# Mutations in a nanobody modelled against an archaeal RelE/StbE toxin

The target was an archaeal type II toxin-antitoxin mRNA interferase toxin of the RelE/StbE family: MSFKILLHPKAKEFLEKVDNESKRRFKNKIKELTHHPNKGKRLKYSNFWSLRVGDYRVIYEIDEEKKRVIILFIGHRKSVYDDFSKLF

The starting nanobody, numbered sequentially along its chain, was: QVQLQESGGGLVQSGGSLRLSCAASRNDVTFILMGWYRQAPGNQRELVASITFGGNTNYVDSVKGRFTISRDIAENTVYLQMNSLNPEDTAVYYCKGADFRGGILGAYWGKGTQVTVSS

Predicted starting complex, target first:
Amino acid sequence: MSFKILLHPKAKEFLEKVDNESKRRFKNKIKELTHHPNKGKRLKYSNFWSLRVGDYRVIYEIDEEKKRVIILFIGHRKSVYDDFSKLF
Amino acid sequence: QVQLQESGGGLVQSGGSLRLSCAASRNDVTFILMGWYRQAPGNQRELVASITFGGNTNYVDSVKGRFTISRDIAENTVYLQMNSLNPEDTAVYYCKGADFRGGILGAYWGKGTQVTVSS
Repeated sequence: MSFKILLHPKAKEFLEKVDNESKRRFKNKIKELTHHPNKGKRLKYSNFWSLRVGDYRVIYEIDEEKKRVIILFIGHRKSVYDDFSKLF
Repeated sequence: QVQLQESGGGLVQSGGSLRLSCAASRNDVTFILMGWYRQAPGNQRELVASITFGGNTNYVDSVKGRFTISRDIAENTVYLQMNSLNPEDTAVYYCKGADFRGGILGAYWGKGTQVTVSS
């Protein structure tokens, strides 16, 4: 069963601003989640996941019930905050 | 700057129900996470319930089956339906929203609303 990919407005905004080669690279990597939603790294003490794309991280969540992967944010690893436990 | 405003608190008898609401002052912010926390006198603030942009929910064990979190994404509003209340639920309830701003994940807090459950 494949998962549908949905984009948070912030993730969509990021993809619209990058050059076409980078956009293709991100989209290809994100597409892997349609069949392998657990391919990323689960962030500690959370239901959020992180998928590595070069120096960037794609933050996402999985909705198993509705078979959706929701892309929340894309950012450079230096600026992405990995410890989401501080939000709970 | 985004501000969160809670409403729906008050005094209720044990066994009763309340519905809390929390609305953001702006509708151009889409939170990746919203939730409710509570703090009783002498205690640390604790998570009660949270809901993500994608609809994933979490509850502290003591409220499971009694409380239901929901949200309206279009209105940037989160709700907490509180049933079968008991005096141990008495606390100030705070709304929280989290969003990425400039690549940094930040949290926004409401001012809180008092919930008092009498015997």

All structures and effects on binding described here were computed, not measured.

1. I32G with F100L made predicted binding much weaker. In CDR1, Ile32 had rested against target His8 and Leu72, whereas glycine only grazed His8. In CDR3, Leu100 kept the phenylalanine's contacts with target Phe73 and Phe84 and added Phe48 and Leu72. Removing the isoleucine's nonpolar bulk was the likelier cost, although neither mutation was tested alone.

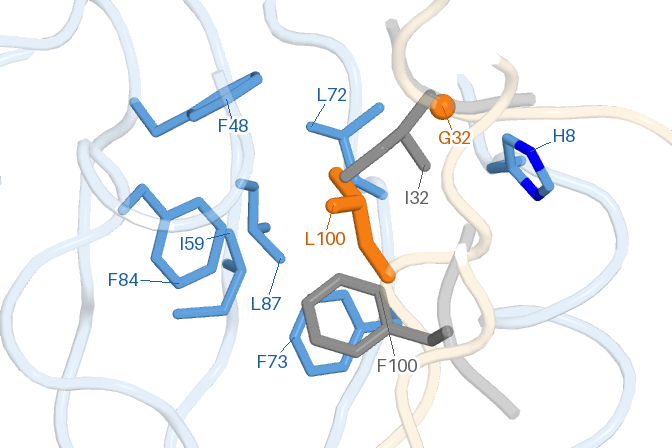
I32G and F100L near target His8, Leu72, Phe73 and Phe84, with old side chains gray, new ones orange and target residues blue. Throughout, dashed lines are the polar contacts of just the one model drawn; only those that persist from model to model count as bonds in the text.

2. T30Q with F53N scored far below the parent, still the starting design. Thr30 in CDR1 had lain against target His8 and hydrogen-bonded to it through the backbone, while Phe53 in CDR2 had covered His8, Ile70 and Leu72. Asparagine probably suited that largely nonpolar patch poorly, but the variant could not be placed reliably on the target.

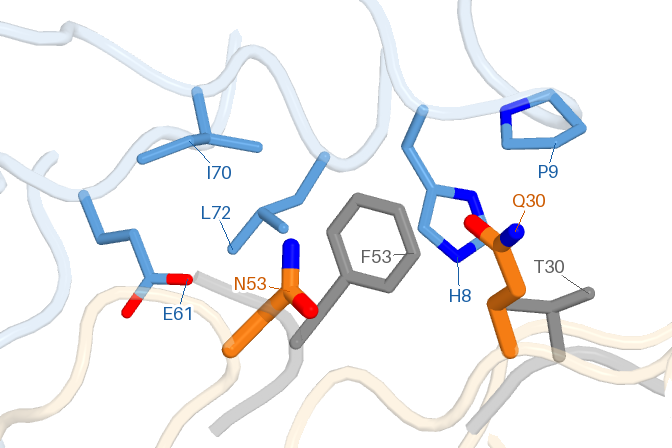
T30Q and F53N near target His8, Pro9, Ile70 and Leu72.

3. T30S with G54E was strongly disfavored by the calculation. The backbone of Gly54 in CDR2 had hydrogen-bonded to target Glu61 and Arg68. A glutamate there might have crowded the site or repelled Glu61, but no dependable binding geometry emerged, and the serine's share remained unknown.

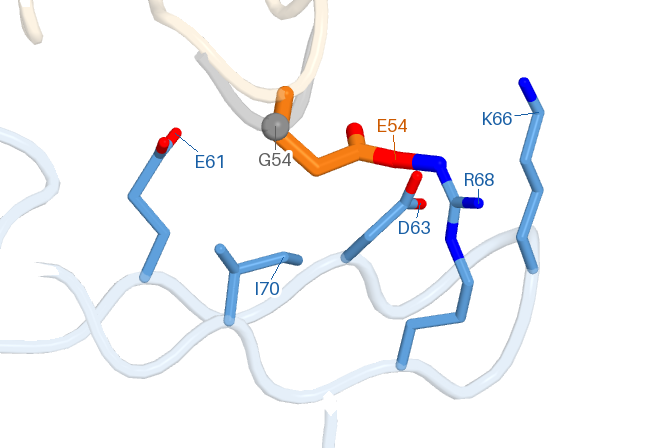
G54E near target Glu61, Asp63 and Arg68.

4. A98V increased predicted affinity. Ala98 in CDR3 had scarcely reached target Leu87, whereas valine's extra methyl groups settled against it, probably filling a hydrophobic gap. Elsewhere, binder Thr30, Ile32 and Phe100 gained contact with target Pro9, Phe73 and Ile74, respectively, although Phe100 left target Phe84 and binder Asn56 lost its hydrogen bond to target Ile62. This variant became the parent.

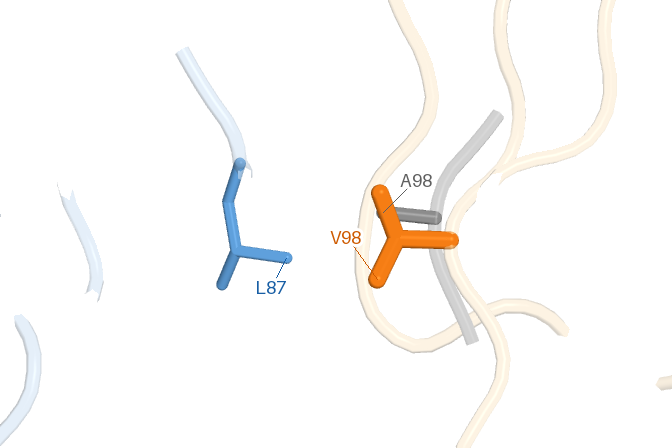
A98V beside target Leu87.

5. G54R with D99E was predicted to bind far worse. The parent's Gly54 had hydrogen-bonded to target Glu61, and Asp99 in CDR3 had only brushed target Lys10. No trustworthy complex was obtained. Since variants with either charge at position 54 had fared badly, lack of room seemed more plausible than charge, though both carried a second mutation.

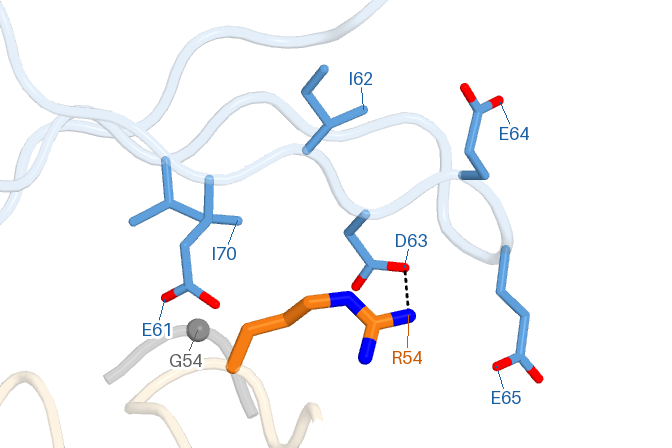
G54R near target Glu61, Asp63 and Glu64.

6. L33E with D99G decreased predicted affinity. Glu33 in CDR1 still met target Phe88, as leucine had, but set a carboxylate against a nonpolar ring. Gly99 gave up the slight contact with target Lys10 and may have loosened CDR3. Binder Thr30 also lost its hydrogen bond to target His8. Either mutation could have been responsible.

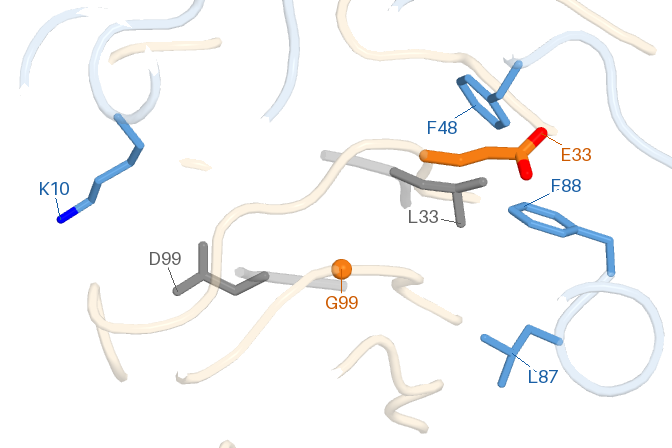
L33E and D99G near target Lys10, Leu87 and Phe88.

7. F31H scored below the parent. Both rings at this CDR1 position made only glancing contact with target His8, so direct contacts did not explain the result. Binder Thr30 lost target Pro9, and binder Phe100 lost target Ile74 and its backbone hydrogen bond to Lys10, suggesting that Phe31 helped support the loops.

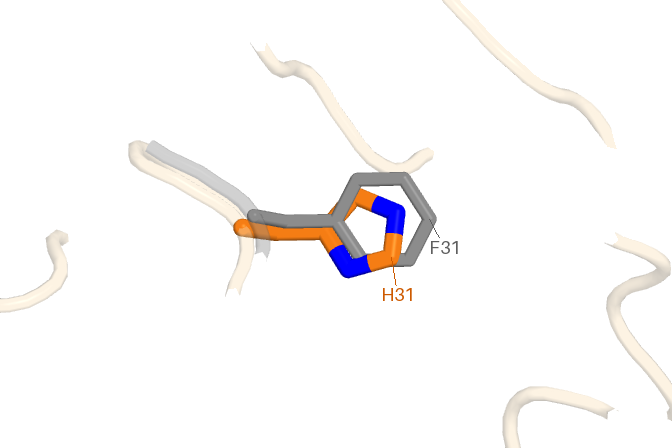
F31H, with no target residue close enough to be drawn.

8. G103P weakened predicted binding. Gly103 in CDR3 had formed a backbone hydrogen bond with target Ser79, whereas proline made no lasting contact. Proline lacks an amide hydrogen and restricts the backbone, so it may have reshaped the loop. Consistent with this, binder Phe100 lost its hydrogen bond to target Lys10.

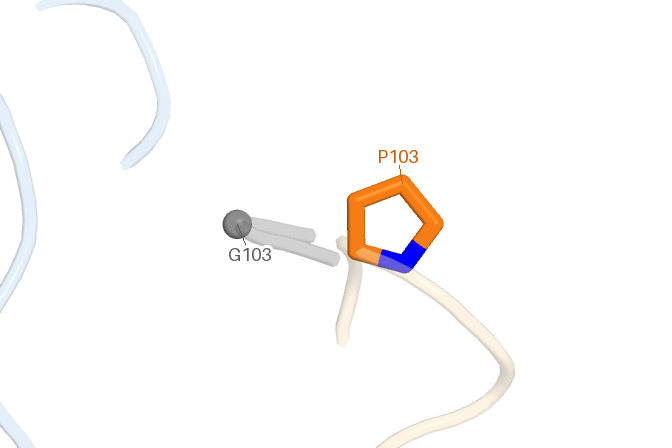
G103P, with no target residue within drawing range.

9. R101L left predicted affinity essentially unchanged. Arg101 in CDR3 had placed its positive charge near target Lys10, which leucine merely skimmed. Removing the apparent repulsion brought no clear benefit, perhaps because water already screened the charges. The parent was retained.

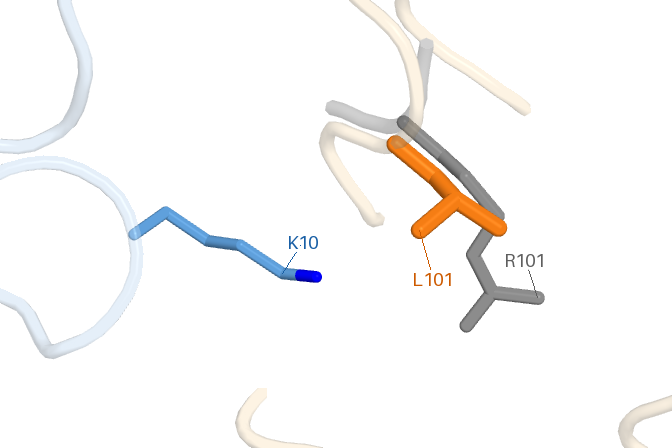
R101L beside target Lys10.

10. N56H scored about level with the parent and was not adopted. Asn56 in CDR2 had hydrogen-bonded to target Glu61, while histidine lay only loosely by Asn47 and Glu61. That bond therefore appeared dispensable, and binder Val98 and Phe100 also lost contacts without evident cost.

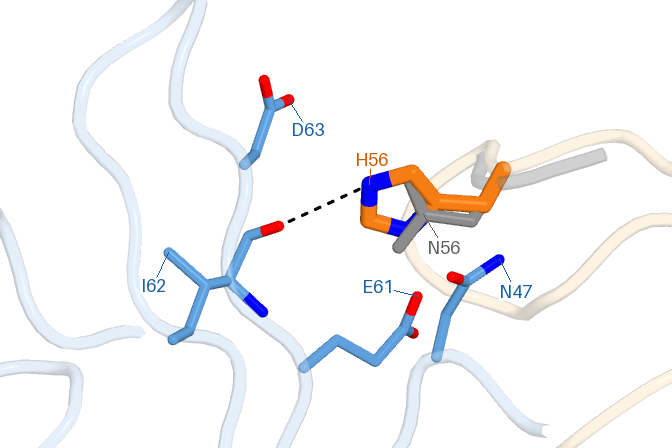
N56H near target Asn47 and Glu61.

11. T52N lowered predicted affinity sharply. Like threonine, asparagine at this CDR2 position lay against target Phe48 and Glu61 and hydrogen-bonded to Glu61. The contacts thus offered little explanation for so large an effect, though threonine's compact, branched shape may have fitted better.

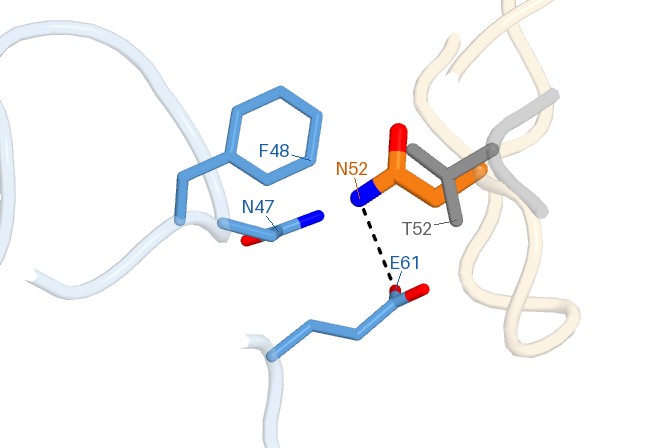
T52N near target Phe48 and Glu61.

12. T30I made no appreciable difference to predicted binding, and the parent stood. Isoleucine kept the contact and backbone hydrogen bond with target His8 but lost Pro9. The threonine hydroxyl seemed unnecessary, as expected for a bond made by the main chain.

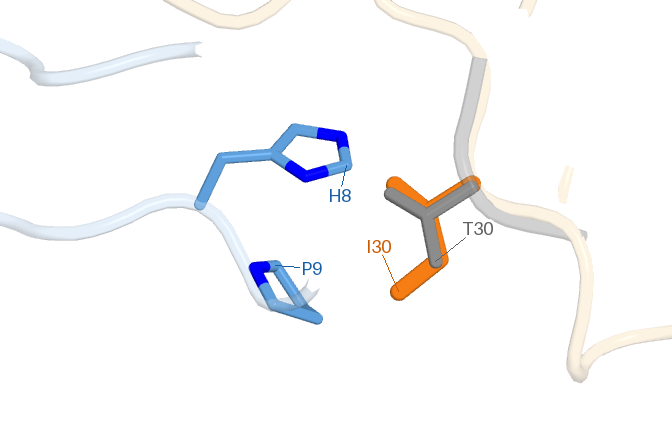
T30I beside target His8 and Pro9.

13. G103N with L105D was disfavored by the calculation. Asn103 lost glycine's hydrogen bond to target Ser79. Leu105 in CDR3 had nestled among target Phe73, Phe84 and Leu87, whereas aspartate only approached Lys86 and Leu87, and binder Ile32 lost target Leu72 and Phe73. A charge probably suited this hydrophobic cluster badly, but the change at 103 may also have contributed.

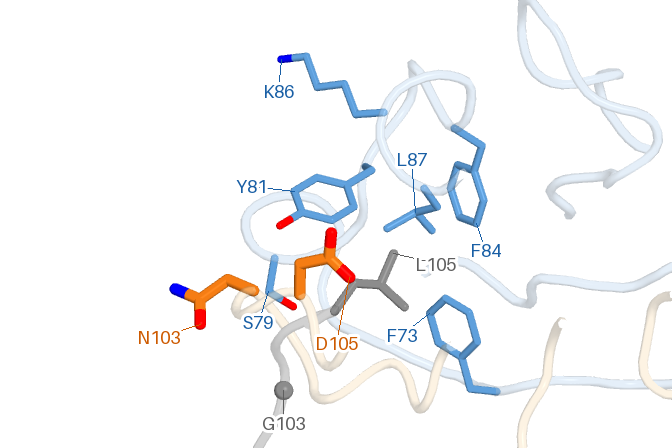
G103N and L105D near target Phe73, Ser79, Phe84 and Leu87.

14. F53T was predicted to bind much worse. Threonine retained target His8 but no longer reached Ile70 or Leu72. Binder Ile32 also lost target Leu72, and binder Thr30 its hydrogen bond to target His8. This single mutation suggested that the large ring anchored the patch, in agreement with the earlier Asn53 variant.

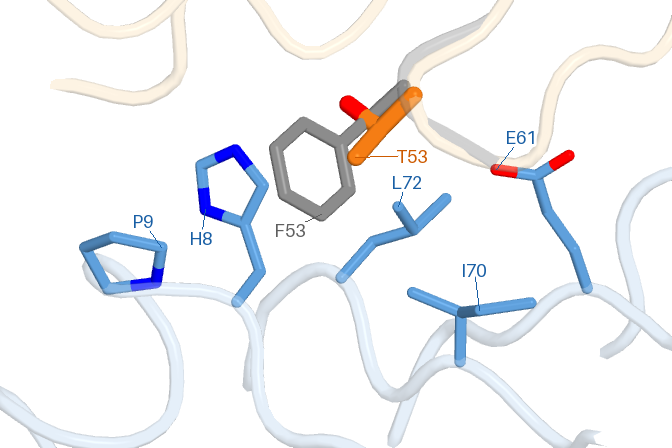
F53T near target His8, Ile70 and Leu72.

15. V98W with L105F gave weaker predicted binding. Trp98 still contacted target Leu87, and Phe105 still met Phe73, Phe84 and Leu87, so the larger rings found no new partners. Binder Phe100 meanwhile lost target Ile74. Crowding by either ring was possible, but the contacts did not establish it.

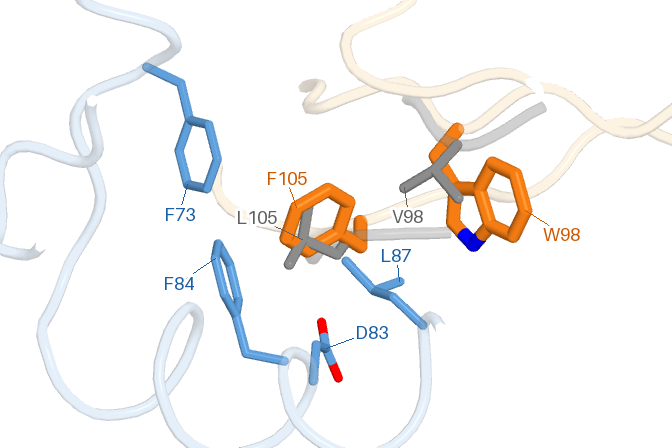
V98W and L105F near target Phe73, Phe84 and Leu87.

16. F100R with I104R scored above the parent. Ile104 in CDR3 had made no persistent contact, whereas arginine formed a salt bridge with target Asp83. Arg100 lost target Ile74 but kept the backbone hydrogen bond to Lys10 and lay against Phe73, as arginine's long side chain can. Binder Leu33 and Val98 gained target Leu87 and Lys86, respectively. The salt bridge was the likeliest source of the gain, though it was not isolated. Both mutations were carried forward in the new parent.

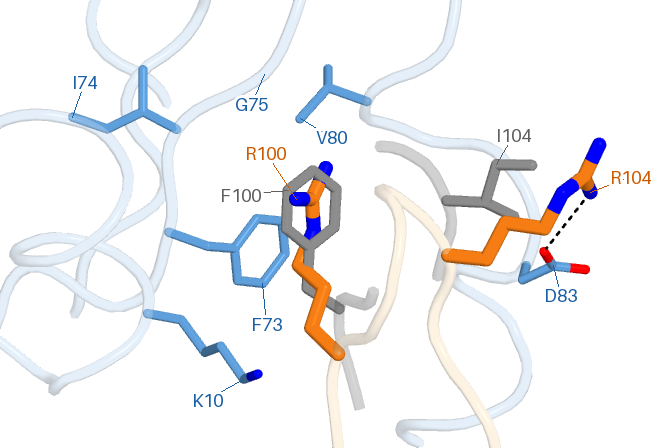
F100R and I104R near target Lys10, Phe73 and Asp83.

17. G54Y caused a large decrease in predicted affinity. In place of glycine's backbone bond to target Glu61, tyrosine contacted Leu6, Leu7 and Ile70 and hydrogen-bonded to Leu7 and Arg68. However, binder Phe53 lost target Ile70, and binder Leu33 lost target Leu87. As with glutamate and arginine, a bulky side chain here probably disturbed the seating of CDR2.

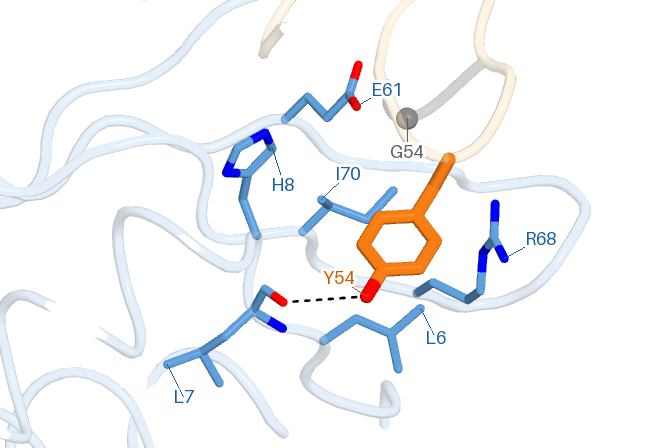
G54Y near target Leu6, Leu7, Glu61, Arg68 and Ile70.

18. L33S with L105V scored far below the parent. Ser33 hardly reached target Leu87, against which leucine had rested. Val105 kept target Phe73, Asp83 and Lys86 and gained a backbone hydrogen bond to Lys86, but lost Phe84 and Leu87. Shortening both leucines probably left the target's C-terminal hydrophobic patch poorly covered, though their separate effects were unresolved.

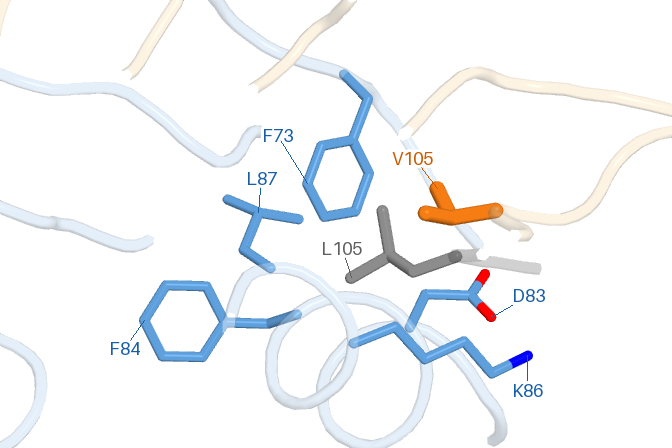
L105V near target Phe73, Phe84, Lys86 and Leu87.

The best design was variant 16, which carried A98V, F100R and I104R. It had a confidently modelled interface and was predicted to bind far better than the starting nanobody: QVQLQESGGGLVQSGGSLRLSCAASRNDVTFILMGWYRQAPGNQRELVASITFGGNTNYVDSVKGRFTISRDIAENTVYLQMNSLNPEDTAVYYCKGVDRRGGRLGAYWGKGTQVTVSS

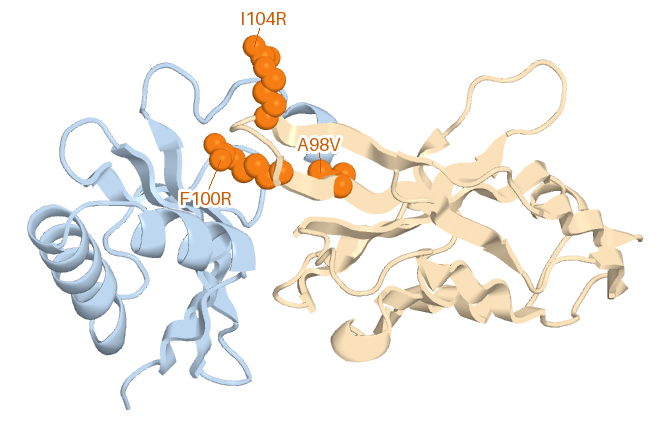
The final complex, with the target pale blue, the binder pale orange and the side chains that differ from the start as orange spheres.

Overall, the predictions favored a binder that covered two hydrophobic regions of this target. At target His8, Ile70 and Leu72, they favored an aromatic ring at binder position 53 and, less certainly, a branched aliphatic residue at 32. At target Phe73, Phe84 and Leu87, they favored medium-sized aliphatic side chains: Val98, supported by a single mutation, and Leu33 and Leu105, supported only by paired ones.

Among the polar contacts, the calculation preferred binder Thr52 and Gly54 beside target Glu61, and Gly103 in CDR3. It also favored the binder's Arg100 and Arg104 together, with the latter facing target Asp83. Binder positions 30, 56 and 101 each tolerated a substitution, whereas Phe31 mattered despite its slight contact.

The predictions argued against bulky residues at 54, proline at 103, and shortened or acidic side chains over either hydrophobic region. Enlarging 98 and 105 together to aromatic rings was also disfavored.